# Minibinder variants against a CopG family protein

The target is a CopG family ribbon-helix-helix protein from Pseudomonadota.

Target sequence: MHFVAVIDKEPGSAFGIRFPEAPGCFSAADSFEDILPNAVEALALYFEDGEEAEPRGLEAVREEVAQDVAAGAFLMLVPHVPERRRTVRVNLSLDKGLLDTLDEAARMRGMTRSAFVARAAAREIRDPAG

Starting binder: SKLERAKELLRILRQAFAEAYDDSEGDQRAIDTIIRRLESGGFVKKDFWKAVNIMMGPPDEYRKKAKELLKLLWPLLNAFEAARAAAQ

The two are predicted to dock like this:
Amino acid sequence: MHFVAVIDKEPGSAFGIRFPEAPGCFSAADSFEDILPNAVEALALYFEDGEEAEPRGLEAVREEVAQDVAAGAFLMLVPHVPERRRTVRVNLSLDKGLLDTLDEAARMRGMTRSAFVARAAAREIRDPAG
Amino acid sequence: SKLERAKELLRILRQAFAEAYDDSEGDQRAIDTIIRRLESGGFVKKDFWKAVNIMMGPPDEYRKKAKELLKLLWPLLNAFEAARAAAQ
């Protein structure tokens, strides 16, 4: 089952994500690569919270949002993937130099920032001495 | 009203950021700006998406309040846009 996401991008801003077929489902992404994972997660949370929505189809939604598309938005088909595990959004304050080094290390390993942090935290929890 | 509830939620969430994070002054200022834009009728799409981005970050116990806020802000944005279009 797939829903249509409308992706907005203001210059110098994050991507905005909304679902015309699932009113009240919003998300954002800092990079293009994060759009689909963040959209899937937002949609999963929307249904987990007990909200109801039905797909109307790409053509119907495209007509509904034609003005947004004309203004530079684009569309993406997003699968509804029920999540058994739940990721929780957190906001962290880290040293700038540490964050830059962490991001570089994650990129070298082919990992997102979140995946790298979760792996490192899990390892430290299992073996705090090193 | 929806507008007053949205401003109330913004104030609650502003405080939640201030209490939860040592380095949330930027988020707090952005929330204050959004409140002023709502009060003046100057609330635009860029302000809405800024709110969405901020509301990915509150403490987890505030997730439902953040969701309620965004559910209120989207129709308010549309109402402000419609009013501005009608005045042109």

All structures and outcomes here are computed predictions, untested by experiment.

## Tryptophan 74 to phenylalanine

The starting binder is the first working design, and its Trp74, in helix 4, rests against target Arg18 and Phe26. What is the net effect of phenylalanine here?

A large net loss in predicted binding. Phenylalanine touches the same residues, but its smaller ring probably covers them less fully. Binder Asp60 also loses target Arg86 and Val88.

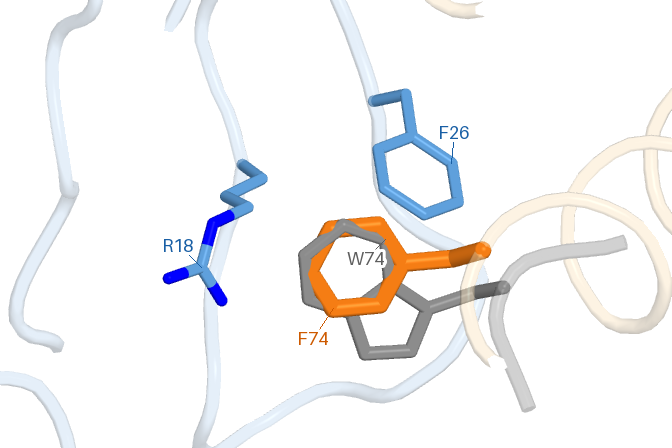
Tryptophan 74 to phenylalanine beside target Arg18 and Phe26, with the old side chain gray, the new one orange and target residues blue. Only one of the repeated predictions is pictured each time, with dashes for its possible hydrogen bonds; a bond that most other predictions lack is treated as absent in the text.

## Arginine 63 to tryptophan

Binder Arg63, in helix 4, forms a salt bridge with target Asp49 and lies near the like-charged target Arg86. What is the binding outcome with tryptophan?

A sharp predicted reduction. The variant cannot be placed reliably, plausibly because a bulky neutral ring cannot pair with the aspartate.

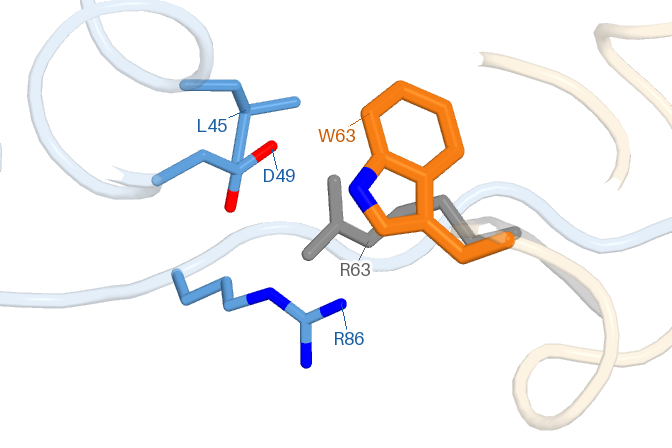
Arginine 63 to tryptophan, overlaid on the earlier pose near target Leu45, Asp49 and Arg86.

## Aspartate 22 to glutamate

Binder Asp22 sits in a loop without lasting target contact. Were it glutamate, how would the binder fare?

Likely on par with the working design. Glutamate keeps the charge and also stays clear of the target. The salt bridge from binder Asp60 to target Arg86 disappears, apparently at little cost.

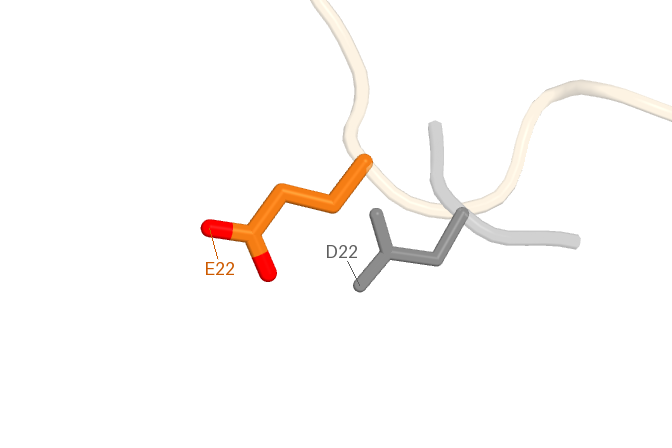
Aspartate 22 to glutamate, with no target residue close enough to show.

## Aspartate 27 to glutamine

Binder Asp27, in helix 2, has no regular partner on the target. Is glutamine's effect on affinity positive, negative or null?

Negative, the prediction says. Glutamine finds no partner either, while binder Asp60 loses target Arg86 and Val88. The cause may be indirect.

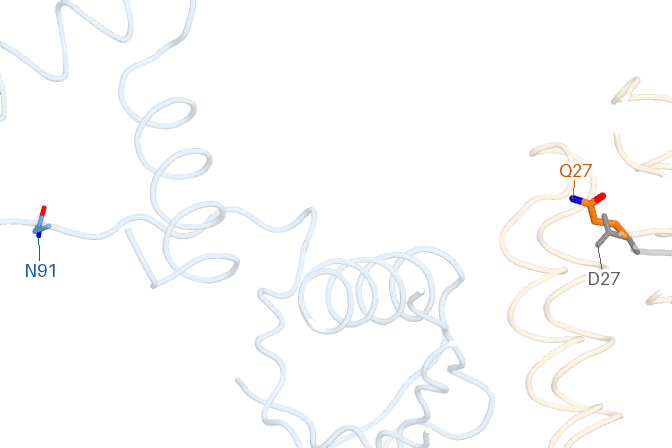
Aspartate 27 to glutamine near target Asn91.

## Lysine 45 to glycine

Binder Lys45, in helix 3, does not consistently touch the target at this stage. What net effect does glycine have?

A large predicted loss. The binder shifts, its Met56 leaving target Ala28 and its Asp60 leaving target Arg86 and Val88. Glycine's flexibility may unsettle a helix that carries much of the interface.

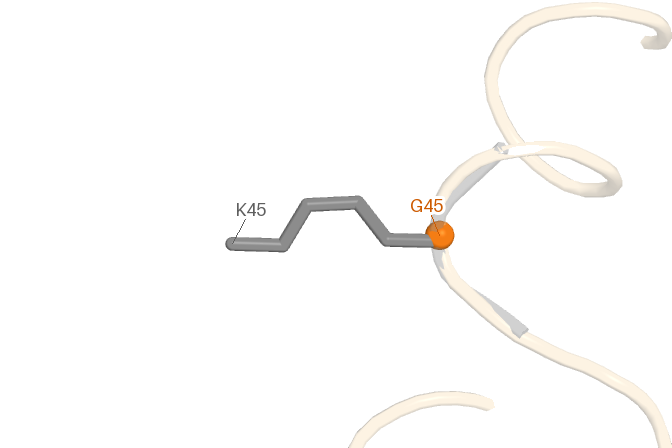
Lysine 45 to glycine, with the old binder overlaid on the new pose and no target residue in range.

## Aspartate 27 to proline

What is the binding outcome when proline replaces the binder's Asp27, which lacks a stable target contact?

A predicted reduction. Proline makes no lasting contact, and the same Asp60 interactions vanish as with glutamine. Both replacements remove a negative charge, so aspartate may help the binder's fold or electrostatics.

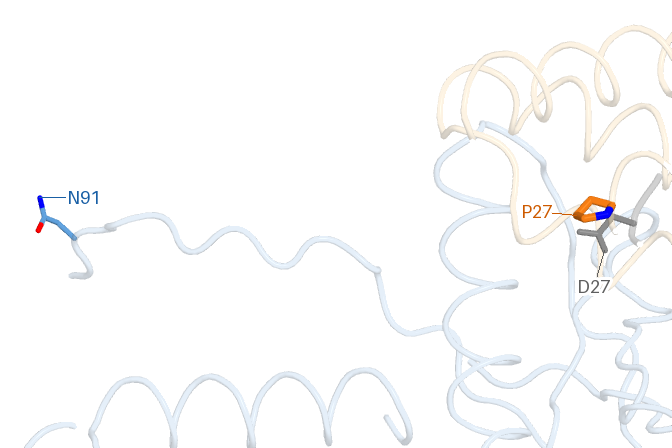
Aspartate 27 to proline near target Asn91.

## Glycine 57 to aspartate

Binder Gly57, in the loop after helix 3, holds no persistent target contact. How would a variant with aspartate fare?

Likely better than the working design. Asp57 lies against target Arg89 and hydrogen-bonds to its backbone, probably outweighing the lost contact between binder Asp60 and target Val88. This variant becomes the working design.

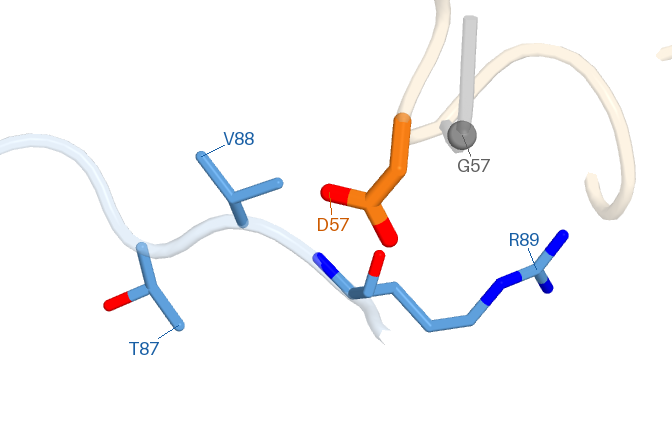
Glycine 57 to aspartate near target Thr87, Val88 and Arg89, with the old binder overlaid on the new pose.

## Asparagine 53 to glutamine

Binder Asn53, in helix 3, touches target Ala28. Does glutamine have a positive, negative or null effect?

Positive for predicted affinity. Gln53 keeps that contact and adds a hydrogen bond to target Asp30, presumably because the extra methylene extends its amide's reach. The working design now carries Asp57 and Gln53.

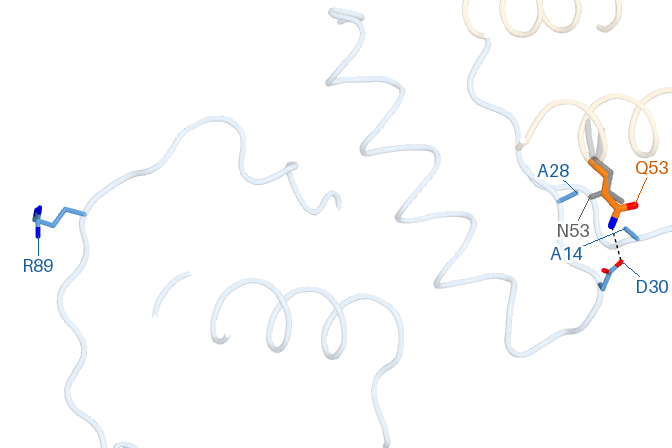
Asparagine 53 to glutamine among target Ala14, Ala28, Asp30 and Arg89.

## Lysine 45 to arginine

In the working design, binder Lys45 now forms a salt bridge with target Asp8 and touches target Glu10. What is the net effect of arginine?

None to speak of in predicted binding. Arginine keeps both interactions, suggesting that either long, positive side chain suits this acidic patch. Lysine stays.

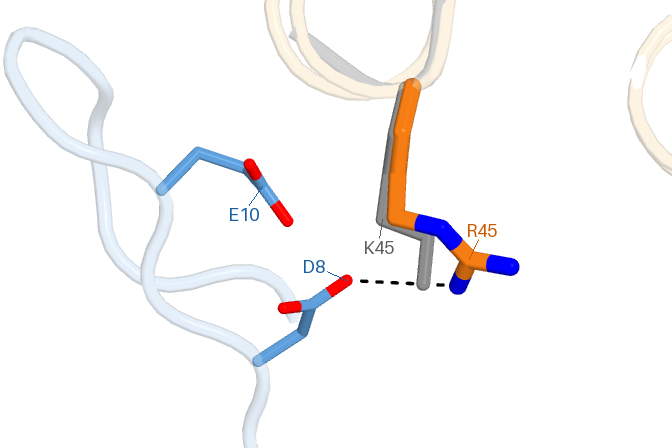
Lysine 45 to arginine beside target Asp8 and Glu10.

## Arginine 63 to isoleucine

Binder Arg63 still pairs with target Asp49. What is the binding outcome with isoleucine?

A steep predicted reduction, with no trustworthy placement of the binder. Isoleucine is much smaller than tryptophan yet fares similarly, pointing to the lost charge more than to bulk.

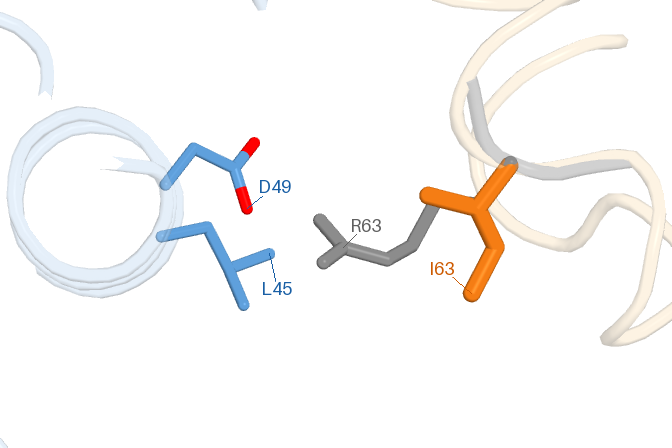
Arginine 63 to isoleucine, overlaid on the earlier pose near target Leu45 and Asp49.

## Tryptophan 49 to phenylalanine

Binder Trp49, in helix 3, lies across the target's strand residues Asp8, Gly16, Ile17 and Phe26. Were it phenylalanine, how would the variant compare?

Likely worse than the working design. Phe49 retains only Gly16 and Ile17, and binder Lys45 slips off target Glu10. The smaller ring seems unable to span this surface.

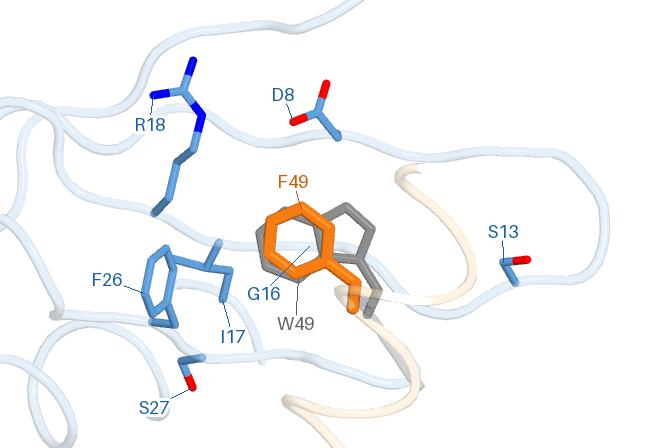
Tryptophan 49 to phenylalanine over target Asp8, Gly16, Ile17 and Phe26.

## Valine 52 to glutamine

Binder Val52, in helix 3, nestles against target Phe26 and Ser27. Is glutamine's effect positive, negative or null?

Strongly negative for predicted affinity. No dependable arrangement of the complex emerges. A longer, polar side chain probably fits poorly where compact valine meets the aromatic ring.

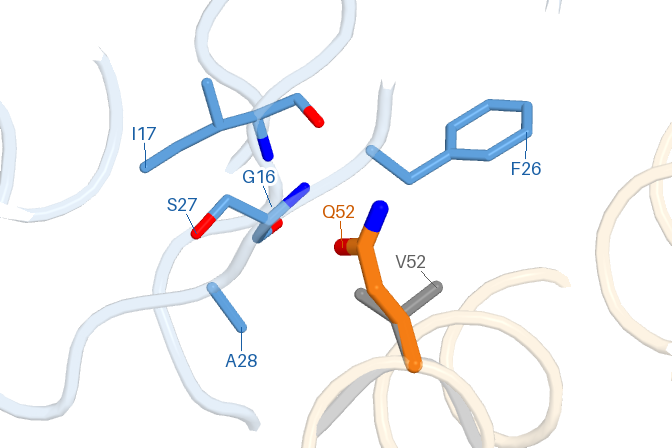
Valine 52 to glutamine, overlaid on the earlier pose near target Phe26, Ser27 and Ala28.

## Tryptophan 49 to arginine

What net effect follows from putting arginine in place of binder Trp49, which covers target Asp8, Gly16, Ile17 and Phe26?

A large loss in predicted binding. Arg49 forms a salt bridge with target Asp8, hydrogen-bonds to target Ser13 and the Ala14 backbone, and still touches Gly16, but it abandons Ile17 and Phe26. The polar bonds apparently cannot make up for the broad ring's packing.

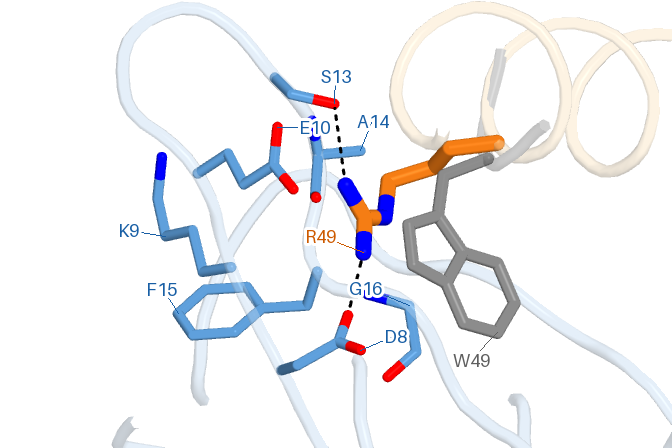
Tryptophan 49 to arginine near target Asp8, Ser13, Ala14 and Gly16.

## Lysine 71 to arginine

Binder Lys71, in helix 4, touches target Gly24 and forms a salt bridge with target Glu51. What is the binding outcome with arginine?

No meaningful predicted shift. Both interactions survive, although binder Lys67 loses its packing against Glu51. Either positive residue seems to serve, and lysine stays.

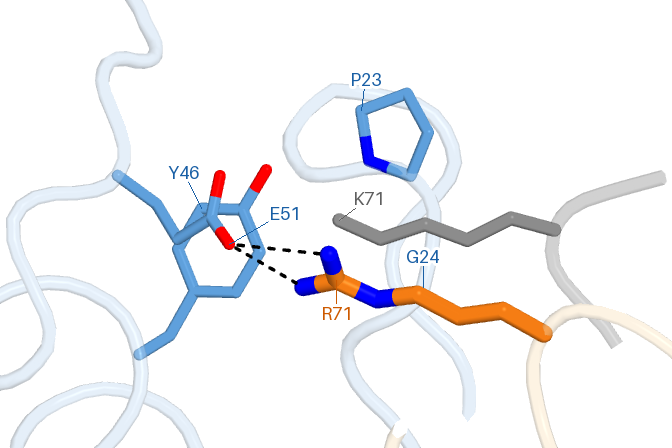
Lysine 71 to arginine beside target Gly24 and Glu51.

## Arginine 63 to glutamine

How would the binder fare if its Arg63, the salt-bridge partner of target Asp49, became glutamine?

Likely worse than the working design. Gln63 makes no sustained contact, and binder Lys67 no longer rests against target Glu51. The predicted cost is smaller than with tryptophan or isoleucine, suggesting that a flexible polar residue is better tolerated but cannot replace the charge.

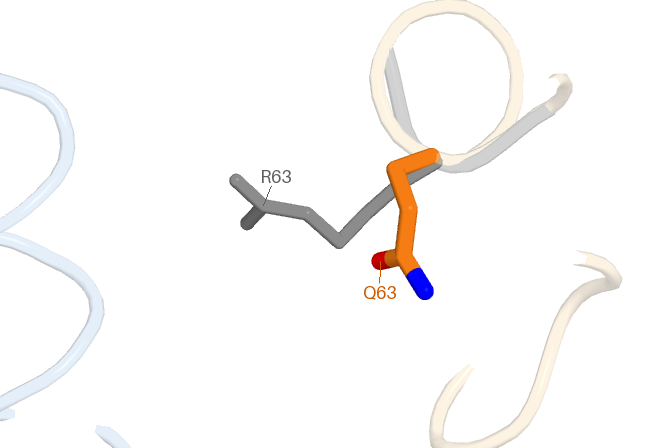
Arginine 63 to glutamine, with the old binder overlaid on the new pose and no target residue nearby.

## Glutamine 53 to isoleucine

Binder Gln53 touches target Ala28 and hydrogen-bonds to target Asp30. Is isoleucine's effect positive, negative or null?

Negative, as modelled. Ile53 keeps Ala28 but loses Asp30, and binder Trp49 loses target Asp8. Like asparagine, isoleucine may lack the necessary reach.

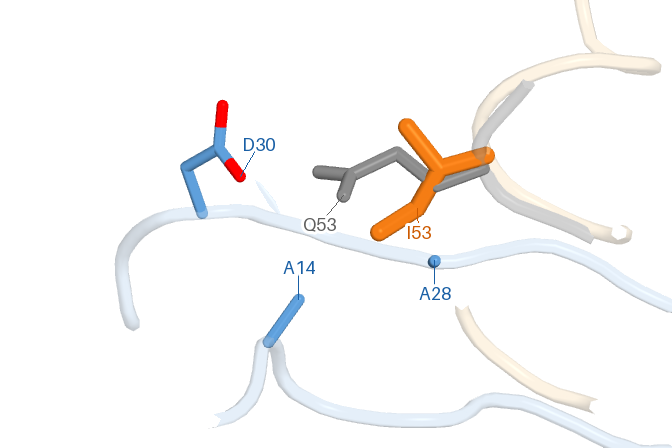
Glutamine 53 to isoleucine near target Ala14, Ala28 and Asp30.

## Glutamine 53 to leucine

What is the net effect when leucine replaces binder Gln53, which contacts target Ala28 and Asp30?

Essentially none on predicted binding. Leu53 gives up the hydrogen bond but lies against target Ala28, Ala29 and Asp30, and binder Val52 gains Ala28. Broader packing appears to compensate, even though binder Lys45 loses target Glu10. Glutamine stays.

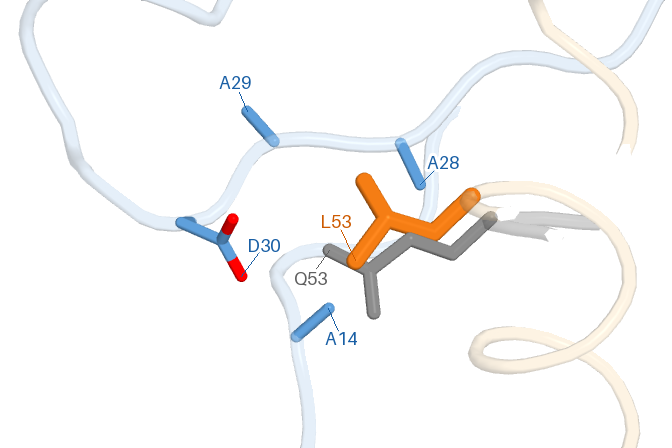
Glutamine 53 to leucine beside target Ala14, Ala28, Ala29 and Asp30.

## The final design

The best design combines glycine 57 to aspartate with asparagine 53 to glutamine. It is predicted to bind far better than the starting binder, with a confidently modelled interface.

Final sequence: SKLERAKELLRILRQAFAEAYDDSEGDQRAIDTIIRRLESGGFVKKDFWKAVQIMMDPPDEYRKKAKELLKLLWPLLNAFEAARAAAQ

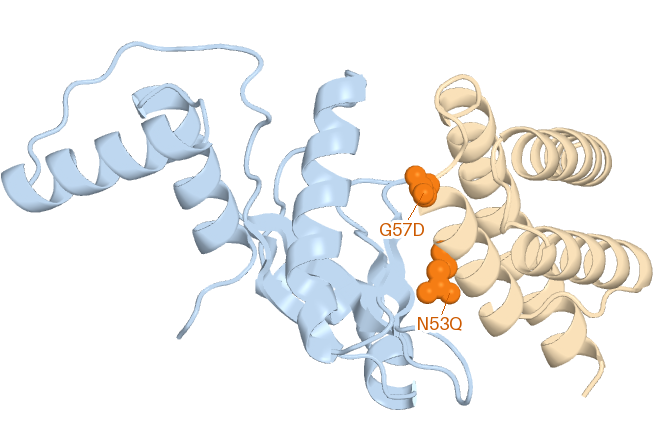
The final complex, with the target pale blue, the binder pale orange and the changed side chains as orange spheres.

## What this target wants

The predictions favor a hydrophobic core on binder helices 3 and 4. Phe48, Trp49, Val52, Leu70 and Trp74 gather around target Phe26, with Met56 against target Ala28 and Asn38. Positions 49 and 74 prefer tryptophan's broad ring, and position 52 suits compact valine.

Around that core, they favor positive binder residues facing target acids: lysine or arginine at 45 for Asp8 and at 71 for Glu51, arginine at 63 for Asp49, and Lys67 between Asp49 and Glu51.

Binder position 53 does best when it reaches target Asp30, whether through glutamine's hydrogen bond or leucine's packing. Aspartate is favored over glycine at 57, although its contact with target Arg89 is not a steady feature of the final model.

The predictions argue against smaller rings at 49 or 74, arginine at 49, glutamine at 52, isoleucine at 53, neutral residues at 63 and glycine at 45. They also favor keeping binder Asp27, despite its lack of a lasting target contact.